Q: The starting design is a nanobody against SpoVG, a septation regulator from Bacillota.

Target: MDISVRIRKITREGAVKAIASVTIDEMFVIHDIKVIAGKTGDFVAMPSKKVPNGSYLDIVHPIHQEFRDIIFKAVMEEYEKAAGSSKTPVAM

Starting nanobody: QVQLVETGGGLVQAGGSLRLSCVASGGTFSNLALGWFRQAPGKERDFVAGIGRDSSQTYYQDSVKGRFTISRDNAKNTVYLQMNSLKPEDTAVYYCKADEFDLETDEWILDVWGRGTLVTVSS

Computed backbone of the complex, before any changes:
Amino acid sequence: MDISVRIRKITREGAVKAIASVTIDEMFVIHDIKVIAGKTGDFVAMPSKKVPNGSYLDIVHPIHQEFRDIIFKAVMEEYEKAAGSSKTPVAM
Amino acid sequence: QVQLVETGGGLVQAGGSLRLSCVASGGTFSNLALGWFRQAPGKERDFVAGIGRDSSQTYYQDSVKGRFTISRDNAKNTVYLQMNSLKPEDTAVYYCKADEFDLETDEWILDVWGRGTLVTVSS
Repeated sequence: MDISVRIRKITREGAVKAIASVTIDEMFVIHDIKVIAGKTGDFVAMPSKKVPNGSYLDIVHPIHQEFRDIIFKAVMEEYEKAAGSSKTPVAM
Repeated sequence: QVQLVETGGGLVQAGGSLRLSCVASGGTFSNLALGWFRQAPGKERDFVAGIGRDSSQTYYQDSVKGRFTISRDNAKNTVYLQMNSLKPEDTAVYYCKADEFDLETDEWILDVWGRGTLVTVSS
């Protein structure tokens, strides 16, 4: 199973540091994955919606935790590469 | 409003182990990112370990990697810090922290600390 990550946007302001897309096996893509900076560590959030009880429901997600870990690690690794080597993609 | 209460601190000899617990009340625990910080006398409060809303997203200060493990139990509204192979330099007040990120507004909307629990590691 092949995972590729594309950092679509890097921002220097606010808590959202990047927007990413993940492509699985060159056959399926997930957009709008967020890298969020936090005091307890940066984290990756899947596209989600808030449900009536106040919690979040991922609209699309890996079923098995091992695959979720693989995706999140891949997103963070690609974000760190892009952030270390690129300018902020502001509207210039 | 979220409140955090730490327990499990105490006196332990070097090489020993302790397990800290932090129970959250109020709010929606599954939305919280959680962490442990520590403050030795005369020093700034330092990050120790963090866990995201997804329990697989864990982070550790380099000096505690391999010795400390953060985990969470959403059914009990509790975050844990298992501390093994304790050293005198681990002596500090340990604070639980909770943050909530609003994925609709892309803003942090909650930032709370516990009162802390003292860990003393004797040589």

How does the binder sit?

A: Its CDR3 loop lays F101 and W108 against target A15 and I36, and forms salt bridges with target K34 and K39. CDR2 meets target F43, Q65, R68 and F72, while CDR1 rests along target G54 to Y56. Numbering is sequential along each chain, without an antibody scheme. All structures and outcomes here are computed predictions, plausible but unverified by measurement. Each variant is built on the best design so far, the template.

Q: Binder G35 grazes target T40, while binder L103 lies against target Y56 and hydrogen-bonds through its backbone to target K34 and Y56. How does G35L with L103R compare with the template in affinity?

A: It is predicted to fall short. No reliable bound arrangement emerges, so neither swap can be singled out.

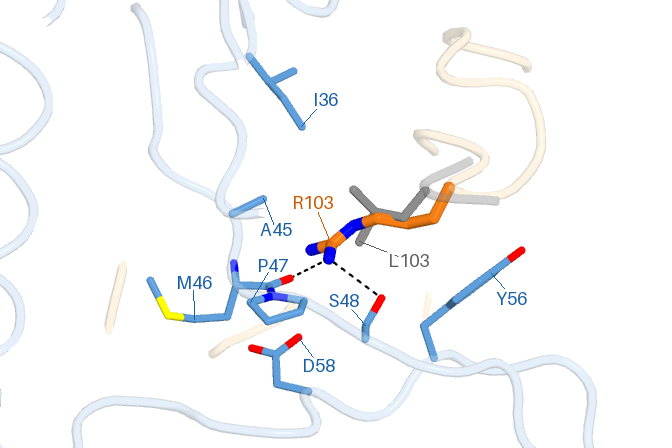
L103R beside target I36, A45 and Y56, with the old side chain gray, the new one orange and target residues blue. Dashes in these pictures mark polar contacts in a single prediction; the text goes by what most predictions agree on, which may be fewer bonds.

Q: Binder D99 skims target K39 and T40, and binder F101 covers target A15, V16 and I36. Would D99W with F101L compromise the hold?

A: Yes, the predicted hold weakens, and the binder's placement becomes uncertain. Added bulk at 99 or the lost ring at 101 could be responsible.

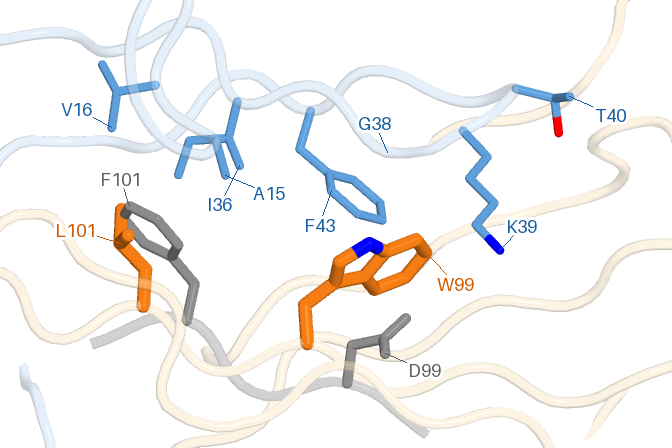
D99W and F101L near target A15, V16, I36, K39 and T40.

Q: Binder A33 and R53 only brush target T40 and Y56, respectively. Suppose A33V and R53W go in. Is that an upgrade?

A: Yes, a predicted upgrade, and this becomes the template. Binder V33 meets target F43, and binder W53 spreads over target I36, F43 and A45. Covering this hydrophobic strand surface probably helps, though the credit cannot be divided.

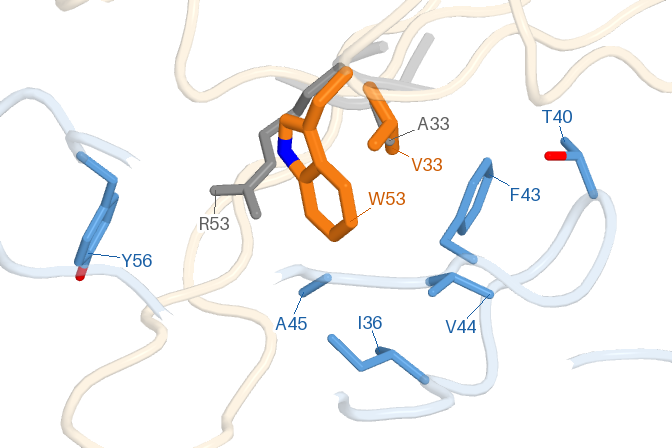
A33V and R53W with target I36, F43 and A45.

Q: Binder S30 hardly reaches target S55. Does S30T leave binding intact?

A: No, it is expected to impair binding. Threonine is just as peripheral, and a hydrogen bond from binder S56 to target D69 disappears elsewhere. The local contacts do not explain the decline.

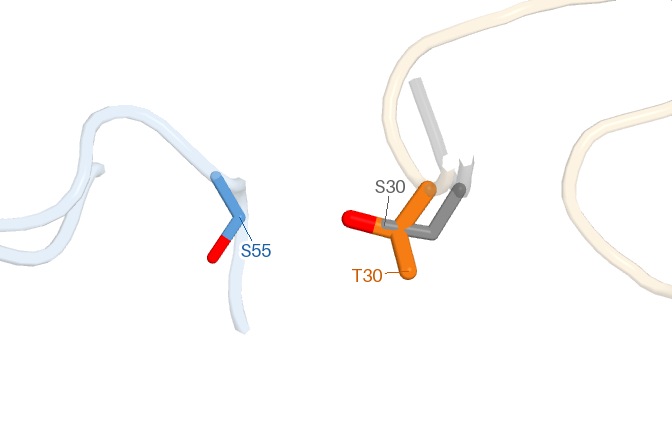
S30T beside target S55.

Q: Binder G50 has only glancing contact with target T40. Any binding benefit from G50T?

A: No predicted benefit, no harm. Threonine touches target T40 and hydrogen-bonds to it, perhaps only repaying the cost of taking both polar groups out of water. The template keeps glycine.

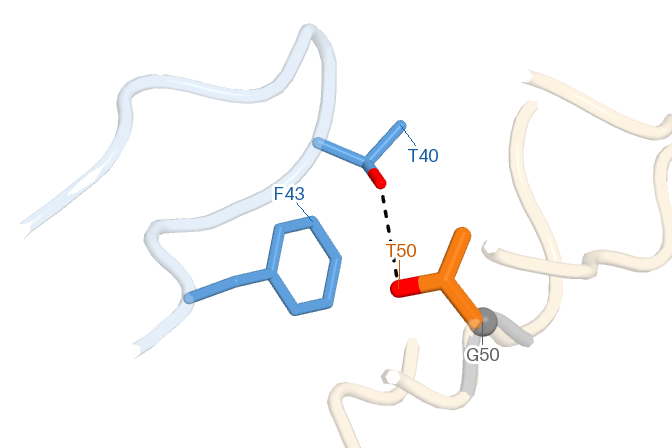
G50T near target T40 and F43.

Q: Binder L103 still leans on target Y56, with backbone bonds to target K34 and Y56. How does L103F compare with the template?

A: It matches closely in predicted affinity and is not kept. The ring reaches target I36, A45 and Y56, but the backbone bonds go, as do those from binder S56 to target Q65 and D69. Gains and losses may cancel.

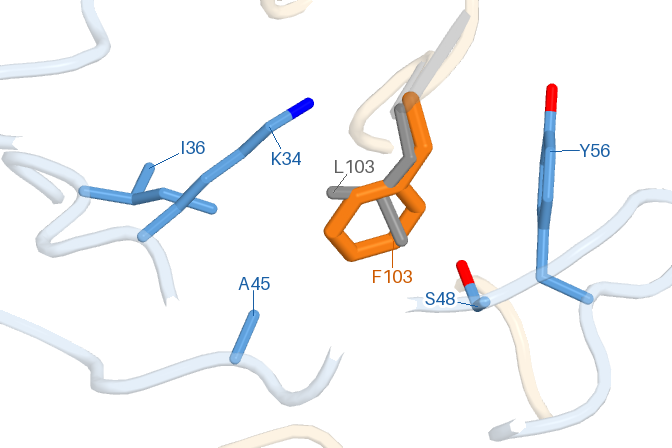
L103F among target K34, I36, A45 and Y56.

Q: Would L103G, removing that same leucine side chain from target Y56, compromise the hold?

A: Yes, the modelled hold loosens. Glycine keeps only the backbone bond to target Y56. Binder S56 loses the same bonds as with phenylalanine, which suggests that the missing hydrophobic side chain makes the difference.

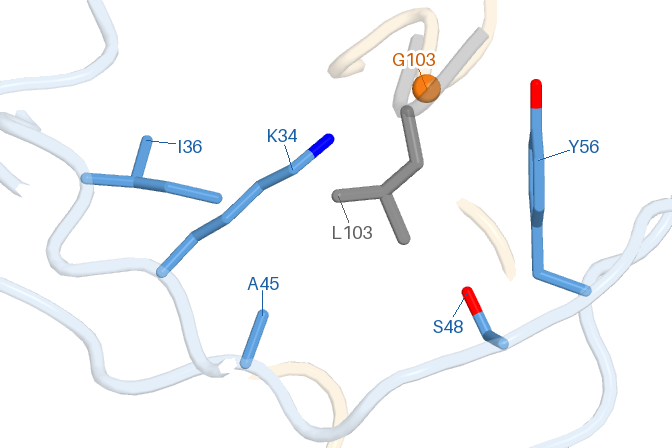
L103G among target K34, I36, A45 and Y56.

Q: Binder T28 rests on target S55, and binder I51 grazes target F43. Suppose T28Q and I51Y go in together. An upgrade?

A: No, a large predicted downgrade, with no dependable placement on the target. Position 51 usually faces a nanobody's core, so tyrosine might distort CDR2, but the pair does not isolate that effect.

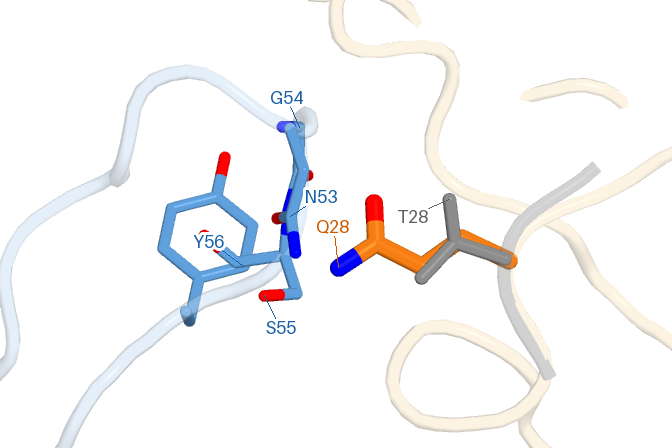
T28Q laid onto the earlier design's pose, near target N53, G54, S55 and Y56.

Q: Binder K97 sits near the like charge of target K39, and binder E104 forms a salt bridge with target K50. Does K97T with E104Y leave binding intact?

A: Yes, predicted binding is essentially untouched, and the template stays. Binder T97 hydrogen-bonds to target K39, which also gains a salt bridge with binder D99, and binder Y104 bonds to the backbone of target K50. Losing the old salt bridge and contacts with target Y56 and F43 may offset this.

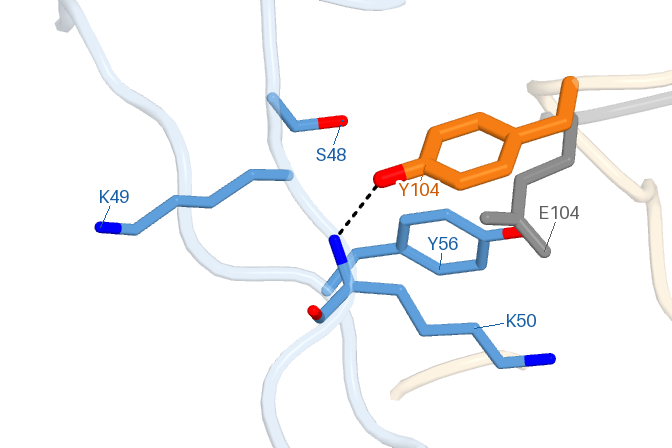
E104Y near target S48, K49, K50 and Y56.

Q: Binder D54 makes a salt bridge with target R68. Any benefit from reversing its charge with D54K?

A: Neither benefit nor harm is predicted, so aspartate remains. Lysine pairs with target D58, bonds to the backbone of target Y56, and uses its own backbone to reach target R68. Either charge can apparently find a partner.

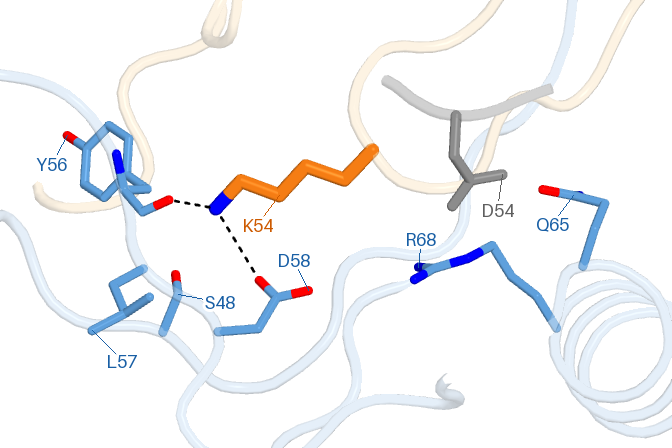
D54K with target Y56, D58, Q65 and R68.

Q: Binder V33 sits against target F43. How does V33H compare with the template in affinity?

A: It falls far short in the prediction, leaving no trustworthy complex to inspect. Histidine is larger and more polar than valine or alanine, and probably fits poorly beside this hydrophobic patch.

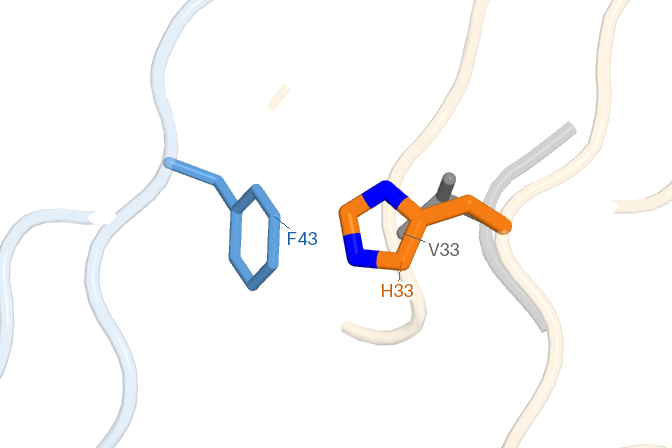
V33H beside target F43.

Q: Binder T28 contacts target S55. Would T28I compromise the hold?

A: Unlikely; the hold is predicted to tighten, and this becomes the template. Isoleucine touches target G54 as well as S55. A somewhat larger, nonpolar side chain seems to cover that stretch better.

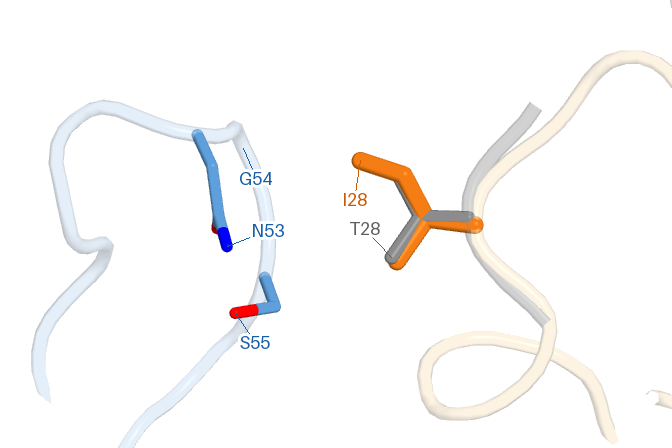
T28I near target N53, G54 and S55.

Q: Binder G52 just brushes target F43. Suppose G52S goes in. Is that an upgrade?

A: No, a predicted downgrade. Serine meets target F43, but neighboring binder W53 loses target I36, F43 and V44. Even a small side chain here appears to displace the tryptophan.

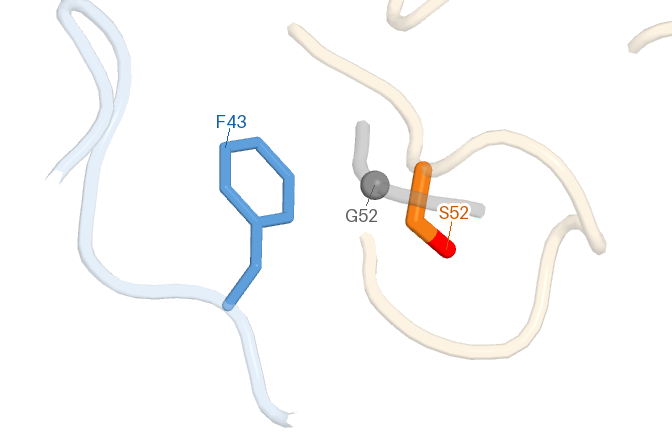
G52S beside target F43.

Q: With binder G52 at the edge of target F43 and binder F101 against target A15 and I36, does G52L plus F101L leave binding intact?

A: No, predicted binding is severely impaired, and the binder has no convincing position. Crowding at 52 would fit the serine result, but F101L may contribute too.

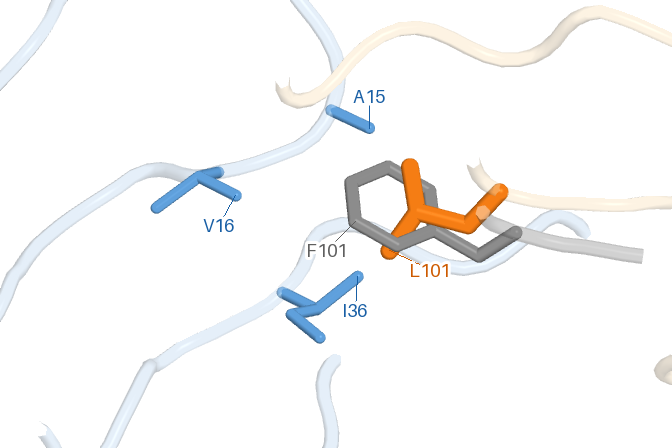
F101L with target A15, V16 and I36.

Q: Binder Y59 lies along target T40 to F43 and hydrogen-bonds to the backbone of target D42. Any benefit from Y59K?

A: Yes, a predicted benefit, and the swap joins the template. Lysine touches only target G41, while binder D54 gains contacts with target Q65 and F72, and binder W53 loses target V44 and A45. A positive charge near target D42 might help, but no salt bridge appears, and the contacts do not clearly explain the gain.

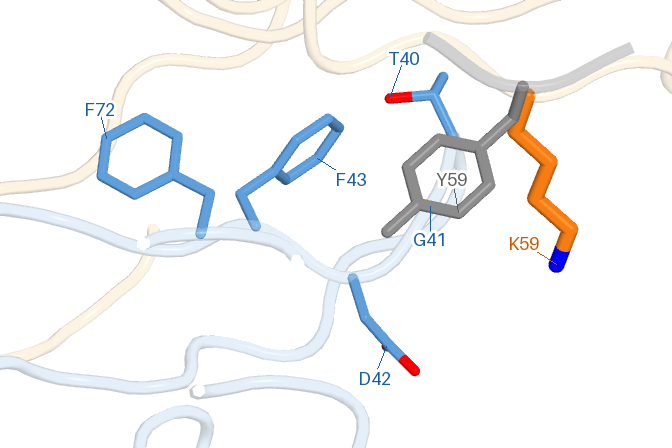
Y59K near target T40, G41, D42 and F43.

Q: Binder I28 covers target G54 and S55. How does I28N compare with the template?

A: Its computed affinity falls short. Like threonine before it, asparagine reaches only target S55, which supports a preference for nonpolar coverage of both residues.

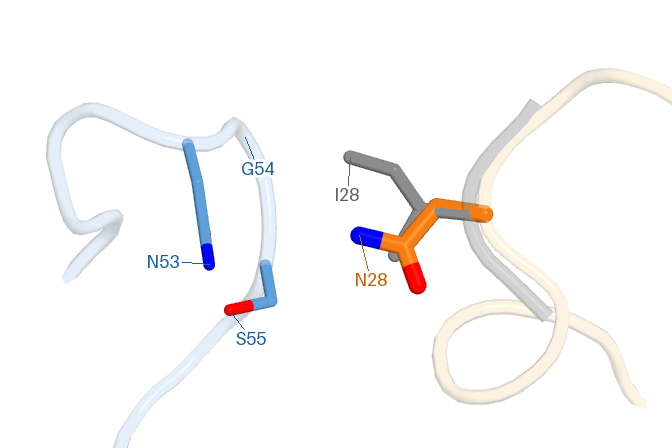
I28N near target N53, G54 and S55.

Q: Binder E104 rests against target K50. Would E104Q compromise the hold?

A: Unlikely; the predicted hold stays about the same, and glutamate is retained. Glutamine keeps the contact with target K50, so the negative charge seems dispensable.

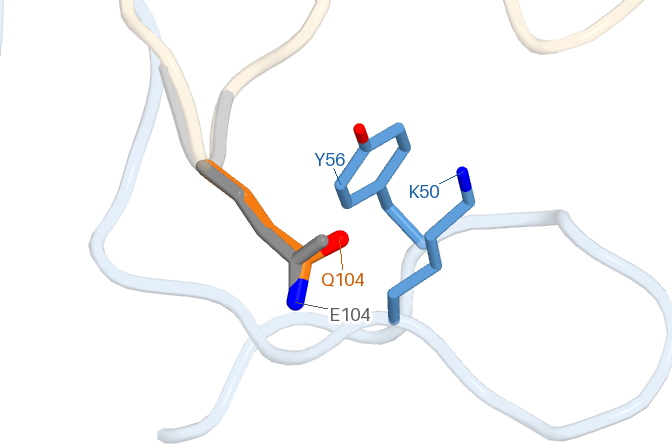
E104Q with target K50 and Y56.

Q: Binder D99 skims target T40, and binder L103 lies on target Y56 with backbone bonds to target K34 and Y56. Suppose D99E and L103F go in together. An upgrade?

A: Yes, a predicted upgrade, and both are kept. Binder E99 lies against target G38 and K39, hydrogen-bonding to the backbone of target K39 and T40 and to that threonine's side chain. Binder F103 covers target I36, A45 and Y56. Since L103F alone is neutral on an earlier template, glutamate's extra reach is a plausible cause, though the swaps may cooperate.

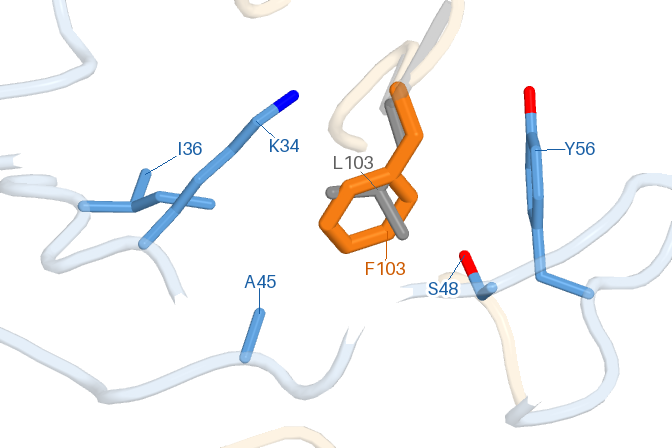
L103F among target K34, I36, A45, S48 and Y56.

Q: Which design is best overall?

A: The one carrying T28I, A33V, R53W, Y59K, D99E and L103F. It is predicted to bind far better than the start, with a confidently modelled interface.

Final nanobody: QVQLVETGGGLVQAGGSLRLSCVASGGIFSNLVLGWFRQAPGKERDFVAGIGWDSSQTKYQDSVKGRFTISRDNAKNTVYLQMNSLKPEDTAVYYCKAEEFDFETDEWILDVWGRGTLVTVSS

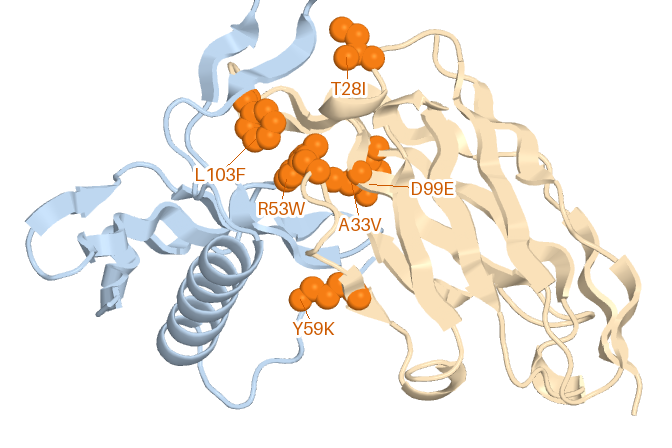
The whole final complex, with the target pale blue, the binder pale orange and side chains that differ from the start as orange spheres.

Q: What does this target want from a binder?

A: The predictions favor hydrophobic cover over target I36, F43, A45 and Y56. The binder supplies it with a compact valine at 33 and aromatic rings at 53, 101, 103 and 108, although leucine serves about as well at 103 in the direct comparison and W108 is never varied. A nonpolar isoleucine at binder 28 extends the cover to target G54 and S55.

Around that patch, they favor polar partners. Binder E99 reaches the target loop at K39 and T40, binder Q57 bonds to the backbone of target V44, and binder D106 and D111 pair with target K34 and K39. Lysine is preferred to tyrosine at binder 59 for unclear reasons, while binder 54 and 104 tolerate changes of charge. An added hydrogen bond alone, as at binder 50, need not improve anything.

On the binder, the predictions argue against histidine at 33, replacing glycine at 52, glycine at 103, asparagine at 28 and threonine at 30. Arginine at 103, leucine at 101 and bulky residues at 35, 51 or 99 are also suspect, though each appears only in paired swaps.